# Nanobody design against an expansin-like EG45 domain

The target is an expansin-like EG45 domain-containing protein from leotiomyceta.

Target sequence: MLTILPFTAFLGLAAAQTYKASFTKYGAGDSFGSPNCNTKTAACGFYTQPGYSAAVSQNLFGVGPGAGAGPACGTCWKVTANTDSSGNRLSNAGNSIVVQVNNLCPAQGNPLCSQNGLSGTNQYGTNVNFDLCSDSGAAGALFGNSGVGLAVGTATKVSCS

Starting nanobody, numbered sequentially along the chain: QVQLVESGGGLVQAGGSLRLSCAASGSISSDDTMGWYRQAPGKQRELVAAIYPNGILYYADSVKGRFTLSRDNAKNTVYLQMNSLKPEDTAVYYCNVFTVENYWGQGTQVTVSS

Predicted complex (target, then binder):
């Protein structure tokens, strides 16, 4: 009896993959002079959403500055914060939100976002960085009262709906 | 893994048309992106057209009204119909699929002669 094994379909389904992720924040009033990030002027360029948004490291975004919207634009990610930058468990470890990708964290000049591919890591050992848009509420929702400016945890692609 | 098979490039006279195809292995869901980027010599890669999650269509300003992106879900294939081609459209065109990571085609050359 020839059994058709769907094992390649199970192995080829990347939708369950979870990346190790670092989380930072940006937006109006930050120390870098960032503009309000809750607008359509972000690298994805197509609109401001009511909801949480983030810029993602260039290895995930898929293109560099000046190439327009990247392949990851519009995708949604359940992001979970677990530890601070030193590996200590956060007071709200396991806190999760869903963010939509709308912007690029460029690799040049930014070690958090310069990973070599999705198997490479930054200095915190994470495959990707999500720079949370404070103006969307994402940074406040994820970090809460933890008092950190950088967290480490996970990111998993989810349905936007 | 997703495998991408591109076809339809070539040499065409200005004002002509080409249709690019990109067939993807495996299922592509409404939460995934499919599209086309292009890169001319000495220039950075740029987005041409994409279907983003939940069916959001995007066209670069330079191709609006001339290029049409379409998808055949039964064949898991995306098409780029390129009409009224100009010499400025000369580039290598890359199919892209994003699931949880990026997949790029190997590229197909489009050359538009004056």
């Amino acid at each position: 009896m020839l059994t058709i094994l769907p094992f390649t379909a199970f192995l080829g389904l990347a939708a369950a993959q979870t990346y190790k992720a670092s989380f930072t924040k940006y937006g109006a009033g930050d120390s870098f002079g960032s503009p309000n990030c809750n607008t359509k002027t972000a690298a994805c360029g197509f609109y401001t959403q009511p909801g949480y948004s983030a810029a993602v490291s260039q290895n995930l975004f898929g293109v560099g500055p000046g190439a327009g919207a990247g392949p990851a634009c519009g995708t949604c990610w359940k992001v979970t914060a677990n530890t601070d930058s030193s590996g200590n468990r956060l007071s709200n470890a396991g806190n999760s939100i869903v963010v939509q990708v709308n912007n690029l964290c460029p690799a040049q000049g930014n070690p958090l976002c310069s990973q070599n591919g999705l198997s490479g890591t930054n200095q915190y050992g994470t495959n990707v960085n999500f720079d949370l848009c404070s103006d969307s509420g994402a940074a406040g929702a994820l970090f809460g009262n933890s008092g950190v400016g950088l967290a480490v945890g996970t990111a998993t692609k989810v349905s936007c709906s | 893994q997703v495998q991408l098979v591109e076809s339809g490039g070539g040499l065409v006279q200005a004002g002509g048309s080409l249709r690019l195809s990109c067939a993807a292995s495996g299922s592509i869901s409404s939460d995934d992106t499919m599209g086309w980027y292009r890169q001319a010599p000495g220039k950075q890669r740029e987005l041409v057209a994409a279907i983003y999650p939940n069916g959001i269509l995007y066209y670069a300003d330079s191709v609006k009204g001339r290029f049409t992106l379409s998808r055949d879900n039964a064949k898991n294939t995306v098409y780029l119909q390129m009409n009224s081609l100009k010499p400025e459209d000369t580039a290598v065109y890359y199919c892209n699929v994003f699931t949880v990571e990026n997949y790029w085609g190997q590229g197909t050359q489009v050359t538009v002669s004056s």

All structures and binding outcomes here come from computation rather than experiment.

## The CDR loops and the target's Pro71

Problem: The starting nanobody is the first parent sequence, the design to beat. Its Asp32 forms a salt bridge with target Lys157, Asn96 touches target Pro71, and Phe98 nestles among target Leu60, Pro71, Ala72, Thr75, Trp77 and Lys157. Is D32E/N96G/F98L predicted to bind more tightly?

Solution: No, predicted binding is far weaker, with no reliable docking. Losing the aromatic ring may matter, but this step cannot separate the replacements.

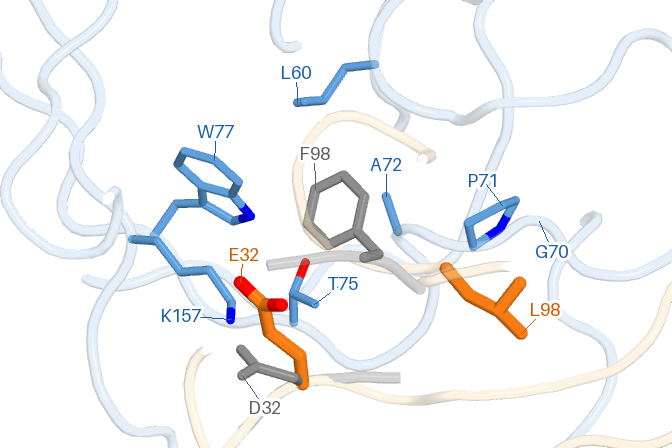
F98L and D32E overlaid on the parent's pose near target Pro71, Trp77 and Lys157, with old side chains gray, new ones orange and target residues blue. Here and below, any dashes link polar atoms that lie close in one sampled model; the text counts only contacts that most of the models share.

Problem: Binder Pro53 rests on target Gly74 and Thr75, Phe98 fills its pocket, and Thr99 hydrogen-bonds through its backbone to target Lys157. Does P53Y/F98V/T99S improve modelled binding?

Solution: No, it is modelled to bind much worse, and its position is uncertain. Tyrosine may crowd the target backbone, or valine may underfill the pocket.

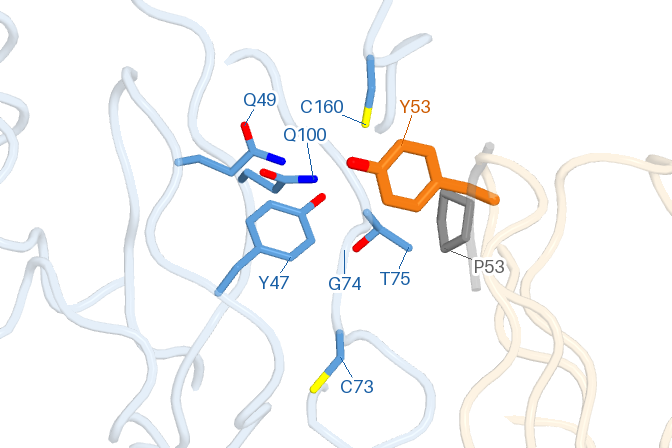
P53Y overlaid on the parent's pose near target Gly74 and Thr75.

Problem: Binder Ile56, in CDR2, touches target Tyr47. If the binder carried I56W, would predicted binding get stronger?

Solution: No, it would weaken. Tryptophan meets target Phe46 instead, and the backbone hydrogen bond between binder Leu47 and target Ala67 disappears. The bulky ring may shift how the binder sits.

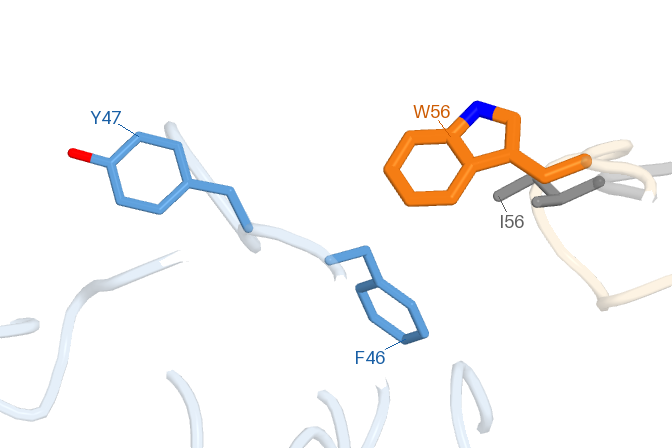
I56W beside target Phe46 and Tyr47.

Problem: Binder Tyr52 lies against target Phe46, Ala69 and Cys73, Ile56 against target Tyr47, and Asn96 against target Pro71. Would Y52K/I56T/N96F be expected to mature affinity?

Solution: No, predicted affinity erodes sharply, and no dependable complex emerges. A charged lysine on that nonpolar patch is one plausible cause.

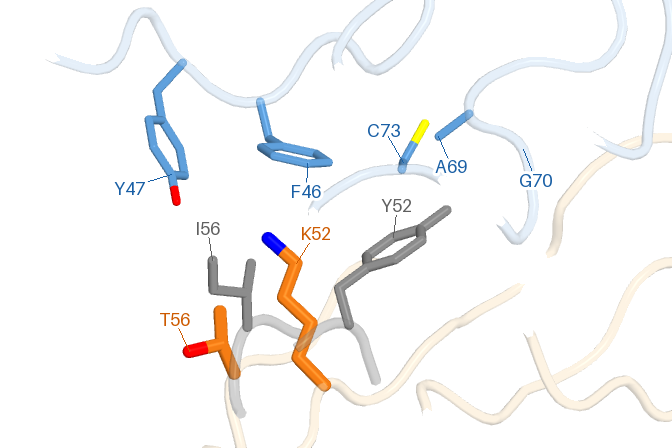
Y52K and I56T overlaid on the parent's pose near target Phe46, Tyr47 and Cys73.

Problem: D32W/Y52L/N102Q changes the binder's salt bridge to target Lys157, its ring on target Phe46, and Asn102, which touches target Pro71. Is the modelled hold tighter than the parent's?

Solution: No, it is modelled as far weaker, without a trustworthy pose. Tryptophan cannot form the salt bridge, though the other replacements may contribute.

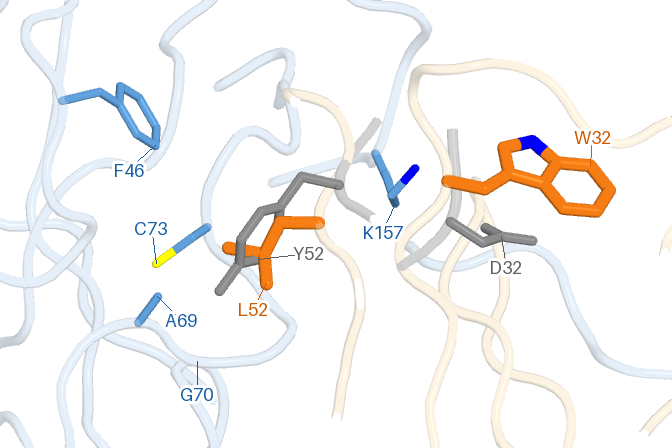
Y52L and D32W with target Phe46, Cys73 and Lys157.

Problem: Binder Thr33 hydrogen-bonds to the backbone of target Pro71, while Tyr52 and Phe98 cover nonpolar surfaces. Does T33Y/Y52K/F98N raise predicted binding?

Solution: No, predicted binding falls steeply and the docking is unreliable. Trading two rings for polar side chains probably sacrifices hydrophobic packing.

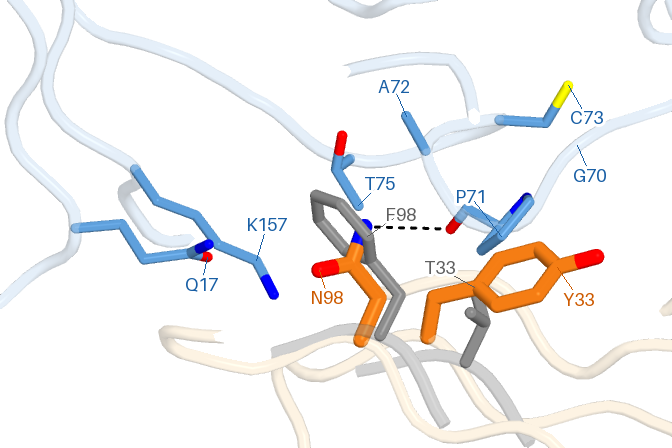
F98N and T33Y near target Pro71, Ala72 and Thr75.

Problem: Binder Tyr52 and Pro53 span target Cys73 through Thr75, and Asn96 meets target Pro71. With Y52N/P53V/N96R, would modelled binding strengthen?

Solution: No, it would weaken greatly, leaving no clear binding geometry. Losing proline could loosen CDR2, and arginine may be too large at 96, but neither is tested alone.

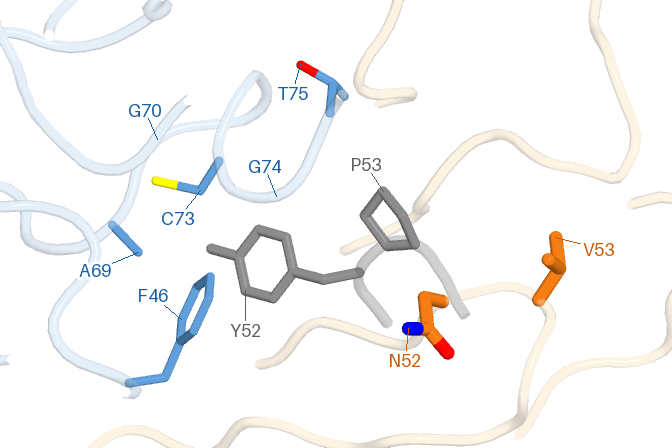
Y52N and P53V overlaid on the parent's pose near target Phe46, Cys73 and Thr75.

## CDR3 and the surface around target Lys157

Problem: Binder Val100 touches target Ala14, Ala15 and Lys157, and its backbone hydrogen-bonds to target Tyr19. Binder Glu101 grazes target Tyr19 and Leu118, while Leu57 has no consistent contact. Is L57I/V100T/E101Q predicted to mature affinity?

Solution: Yes, predicted affinity rises, and this becomes the parent sequence. Thr100 keeps the backbone bond and lies against target Gln17 and Lys157, while binder Gln44 gains contact with target Ala67. Contacts at 57 and 101 are unchanged. Threonine may suit these polar neighbours, but the gain belongs to the set.

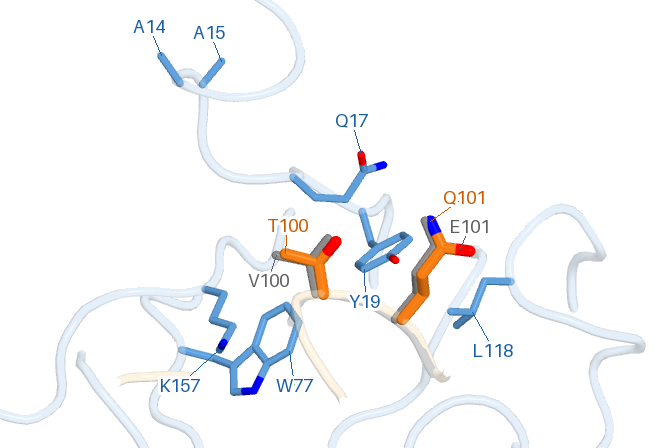
V100T and E101Q near target Gln17, Tyr19, Leu118 and Lys157.

Problem: Binder Asp31 hydrogen-bonds to target Lys157 and Ser159, Asp32 supplies the salt bridge, and Asn102 touches target Pro71. Is D31G/D32S/N102R computed to bind more tightly?

Solution: No, computed binding is far weaker, with no convincing pose. Removing two negative charges and adding a positive one probably suits the lysine-bearing surface poorly.

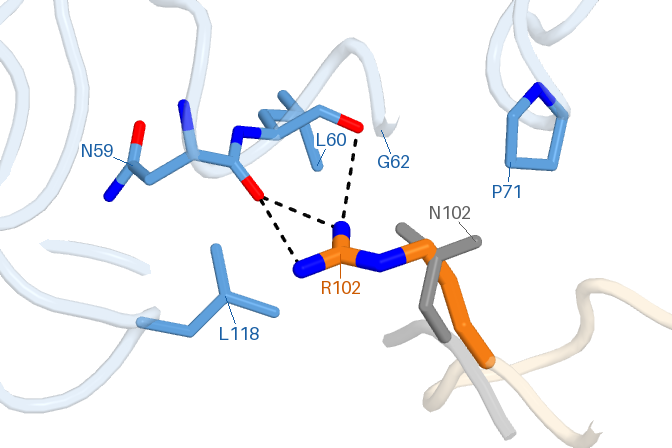
N102R near target Leu60, Gly62 and Pro71.

Problem: Binder Thr100 contacts target Gln17, Tyr19 and Lys157. Does T100S improve predicted binding?

Solution: No, it stays about the same, so threonine remains. Serine keeps the same contacts, including the backbone bond, suggesting that the methyl group adds little.

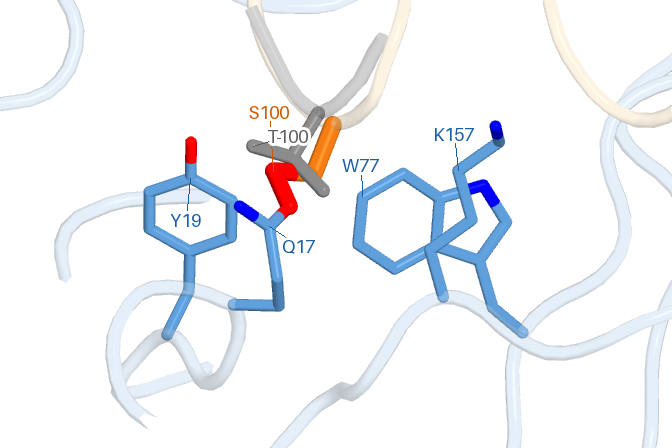
T100S with target Gln17, Tyr19 and Lys157.

## The target's Phe46 patch and the centre of the interface

Problem: In the current parent, binder Tyr52 touches target Cys73 and hydrogen-bonds to the backbone of target Gly70. Would Y52M strengthen modelled binding?

Solution: No, it would stay about level, and the parent stands. Methionine keeps the Cys73 contact without the hydrogen bond, so nonpolar packing may be what counts here.

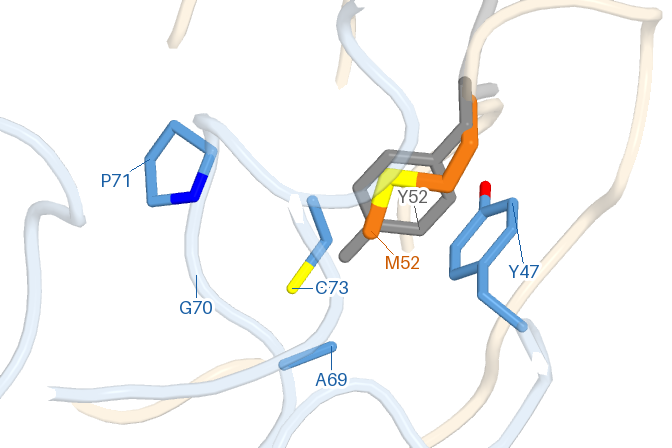
Y52M near target Gly70 and Cys73.

Problem: Binder Asp32 pairs with target Lys157. Would D32Y be expected to mature affinity?

Solution: No, predicted affinity drops drastically, and the binder has no reliable placement. This lone replacement points to the salt bridge as an anchor, although added bulk may also hurt. Charge may not suffice, since glutamate here was part of an earlier unfavorable combination.

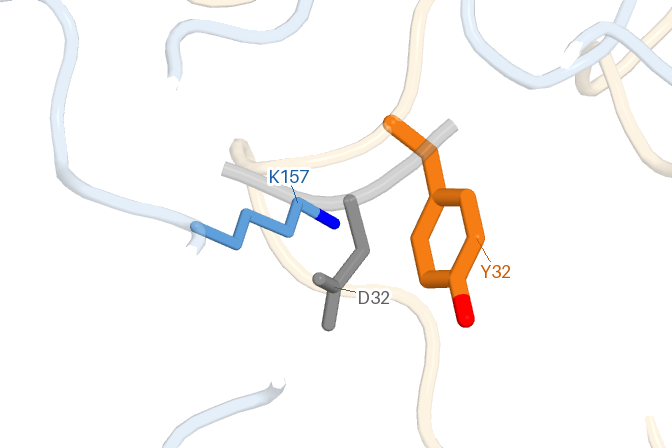
D32Y beside target Lys157.

Problem: Binder Phe98 occupies the pocket between target Leu60, Pro71, Thr75 and Trp77. Is F98M predicted to bind more tightly than the parent?

Solution: No, predicted binding is weaker. Methionine retains only the contacts with target Pro71 and Trp77. A broad, rigid ring apparently fills this space better than a flexible chain.

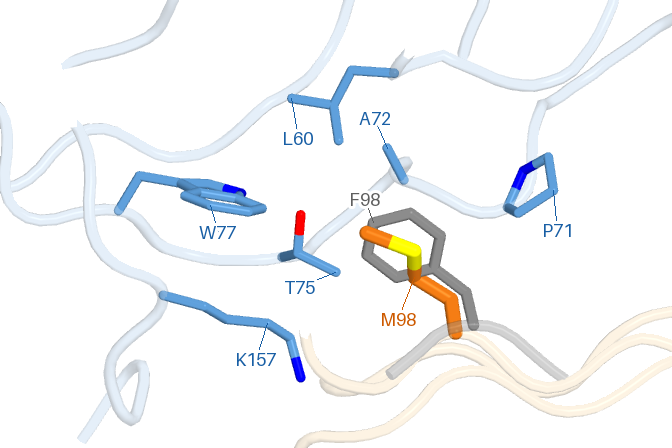
F98M among target Leu60, Pro71, Thr75 and Trp77.

Problem: Binder Asn102, in CDR3, rests against target Pro71. Does N102S improve modelled binding?

Solution: Yes, modelled binding goes up, and the variant becomes the parent sequence. Serine only brushes Pro71, so contacts do not explain the gain. A smaller side chain may relieve crowding, consistent with the larger glutamine and arginine appearing in unfavorable combinations.

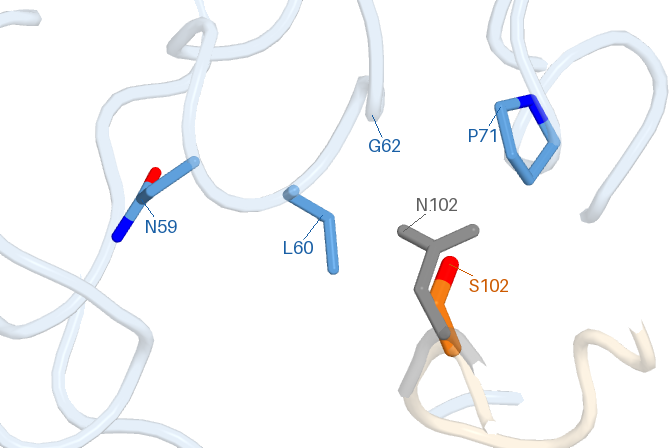
N102S near target Leu60 and Pro71.

## CDR2 and CDR1

Problem: Binder Ile56 now touches target Phe46 and Tyr47. If the binder carried I56V, would predicted binding get stronger?

Solution: No, it would stay about the same, and isoleucine is kept. Valine makes no persistent contact, suggesting that this position contributes little, even though tryptophan's bulk is unwelcome.

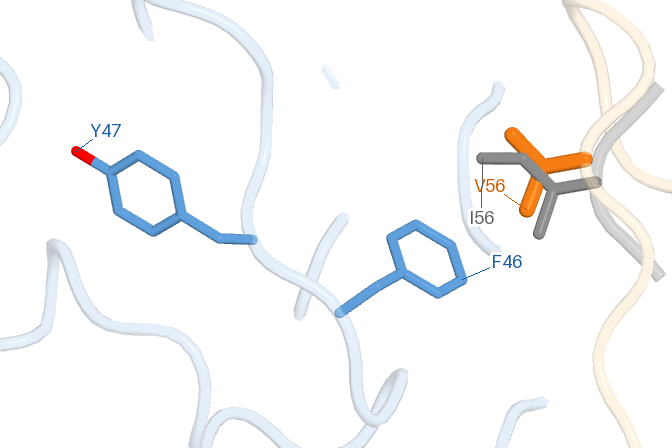
I56V beside target Phe46 and Tyr47.

Problem: In this parent, binder Tyr52 touches target Phe46, Tyr47, Ala69 and Cys73 and hydrogen-bonds to the backbone of target Ala69 and Gly70. Is Y52F computed to mature affinity?

Solution: Yes, computed affinity improves, giving a new parent sequence. Phenylalanine still covers target Phe46, Ala69 and Cys73, and binder Tyr37 gains contact with target Gly70. The hydroxyl's bonds may not have repaid the cost of burying it. Methionine's neutral result also fits a site that needs packing more than hydrogen bonding.

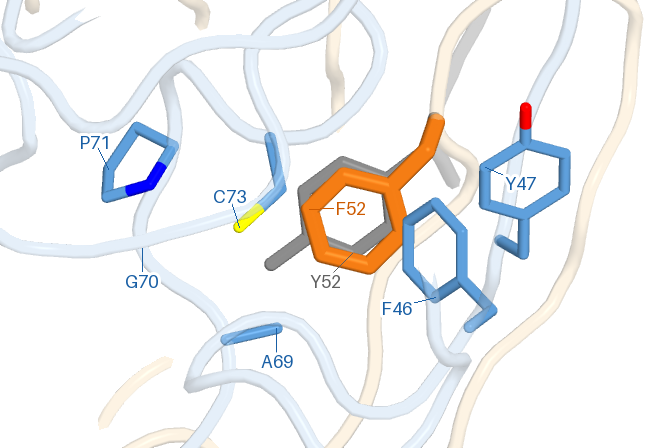
Y52F among target Phe46, Ala69, Gly70 and Cys73.

Problem: Binder Ser27, in CDR1, has no lasting contact with the target. Is S27T predicted to bind more tightly?

Solution: No, predicted binding is essentially unchanged, and serine stays. Threonine makes no regular contact either.

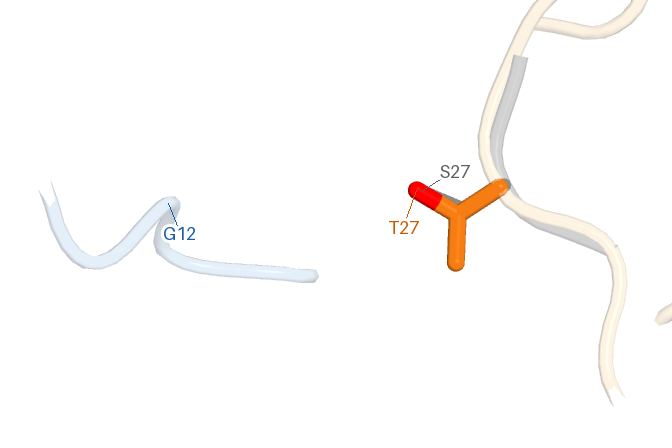
S27T with target Gly12.

Problem: Binder Thr33 touches and hydrogen-bonds to target Pro71, Phe52 covers the nonpolar patch, and Thr100 meets target Gln17, Tyr19 and Lys157. Does T33W/F52V/T100A improve modelled binding?

Solution: No, it is modelled to bind far worse. Trp33 lies over target Ala69, Gly70 and Pro71 without the hydrogen bond, and Val52 reaches only target Phe46. Ala100 keeps its contacts and binder Trp104 gains one with target Val63, but binder Asp31 loses its hold on target Lys157 and Ser159. Bulk at 33 and lost packing at 52 are plausible causes, though neither is isolated.

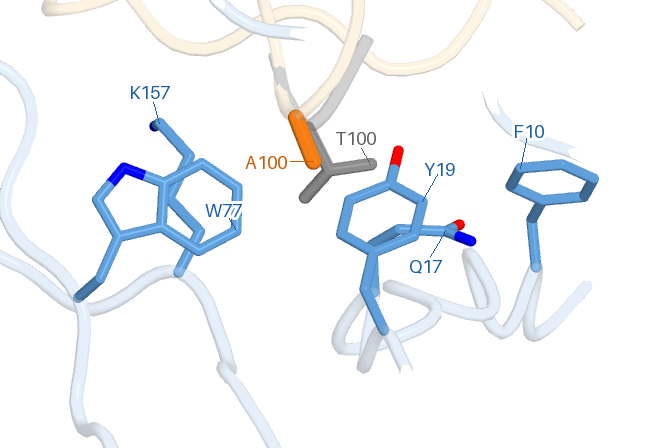
T100A near target Gln17, Tyr19 and Lys157.

## What the target wants from a binder

The best design carries Y52F/L57I/V100T/E101Q/N102S. It is predicted to bind far better than the starting nanobody, with a confidently modelled interface.

Its sequence: QVQLVESGGGLVQAGGSLRLSCAASGSISSDDTMGWYRQAPGKQRELVAAIFPNGIIYYADSVKGRFTLSRDNAKNTVYLQMNSLKPEDTAVYYCNVFTTQSYWGQGTQVTVSS

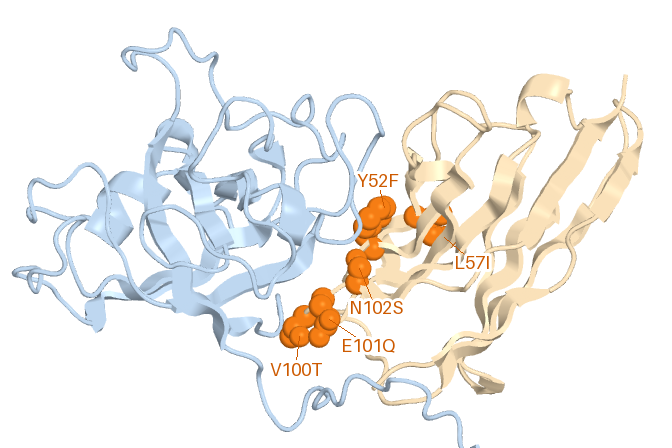
The final complex, with the target pale blue, the binder pale orange and side chains that differ from the start as orange spheres.

The predictions favor aspartate at binder position 32, paired with target Lys157, and phenylalanine at 98, filling the pocket by target Pro71 and Trp77. At binder position 52 they favor a sizeable nonpolar side chain, with phenylalanine best among those tried. Small polar residues suit 100 and 102.

Binder Asp31, Thr33, Pro53, Asn96 and Thr99 support these anchors, though none was replaced alone. Framework residues Tyr37, Gln44 and Leu47 hold the target loop from Val63 to Pro71, and were never varied. Binder positions 27 and 56 tolerate conservative replacements without predicted benefit.

The predictions argue against losing the salt bridge at 32, giving up the ring at 98 or adding bulk at 56. With less certainty, because the evidence comes from combinations, they also discourage large residues at 33 and 102 and small or charged ones at 52.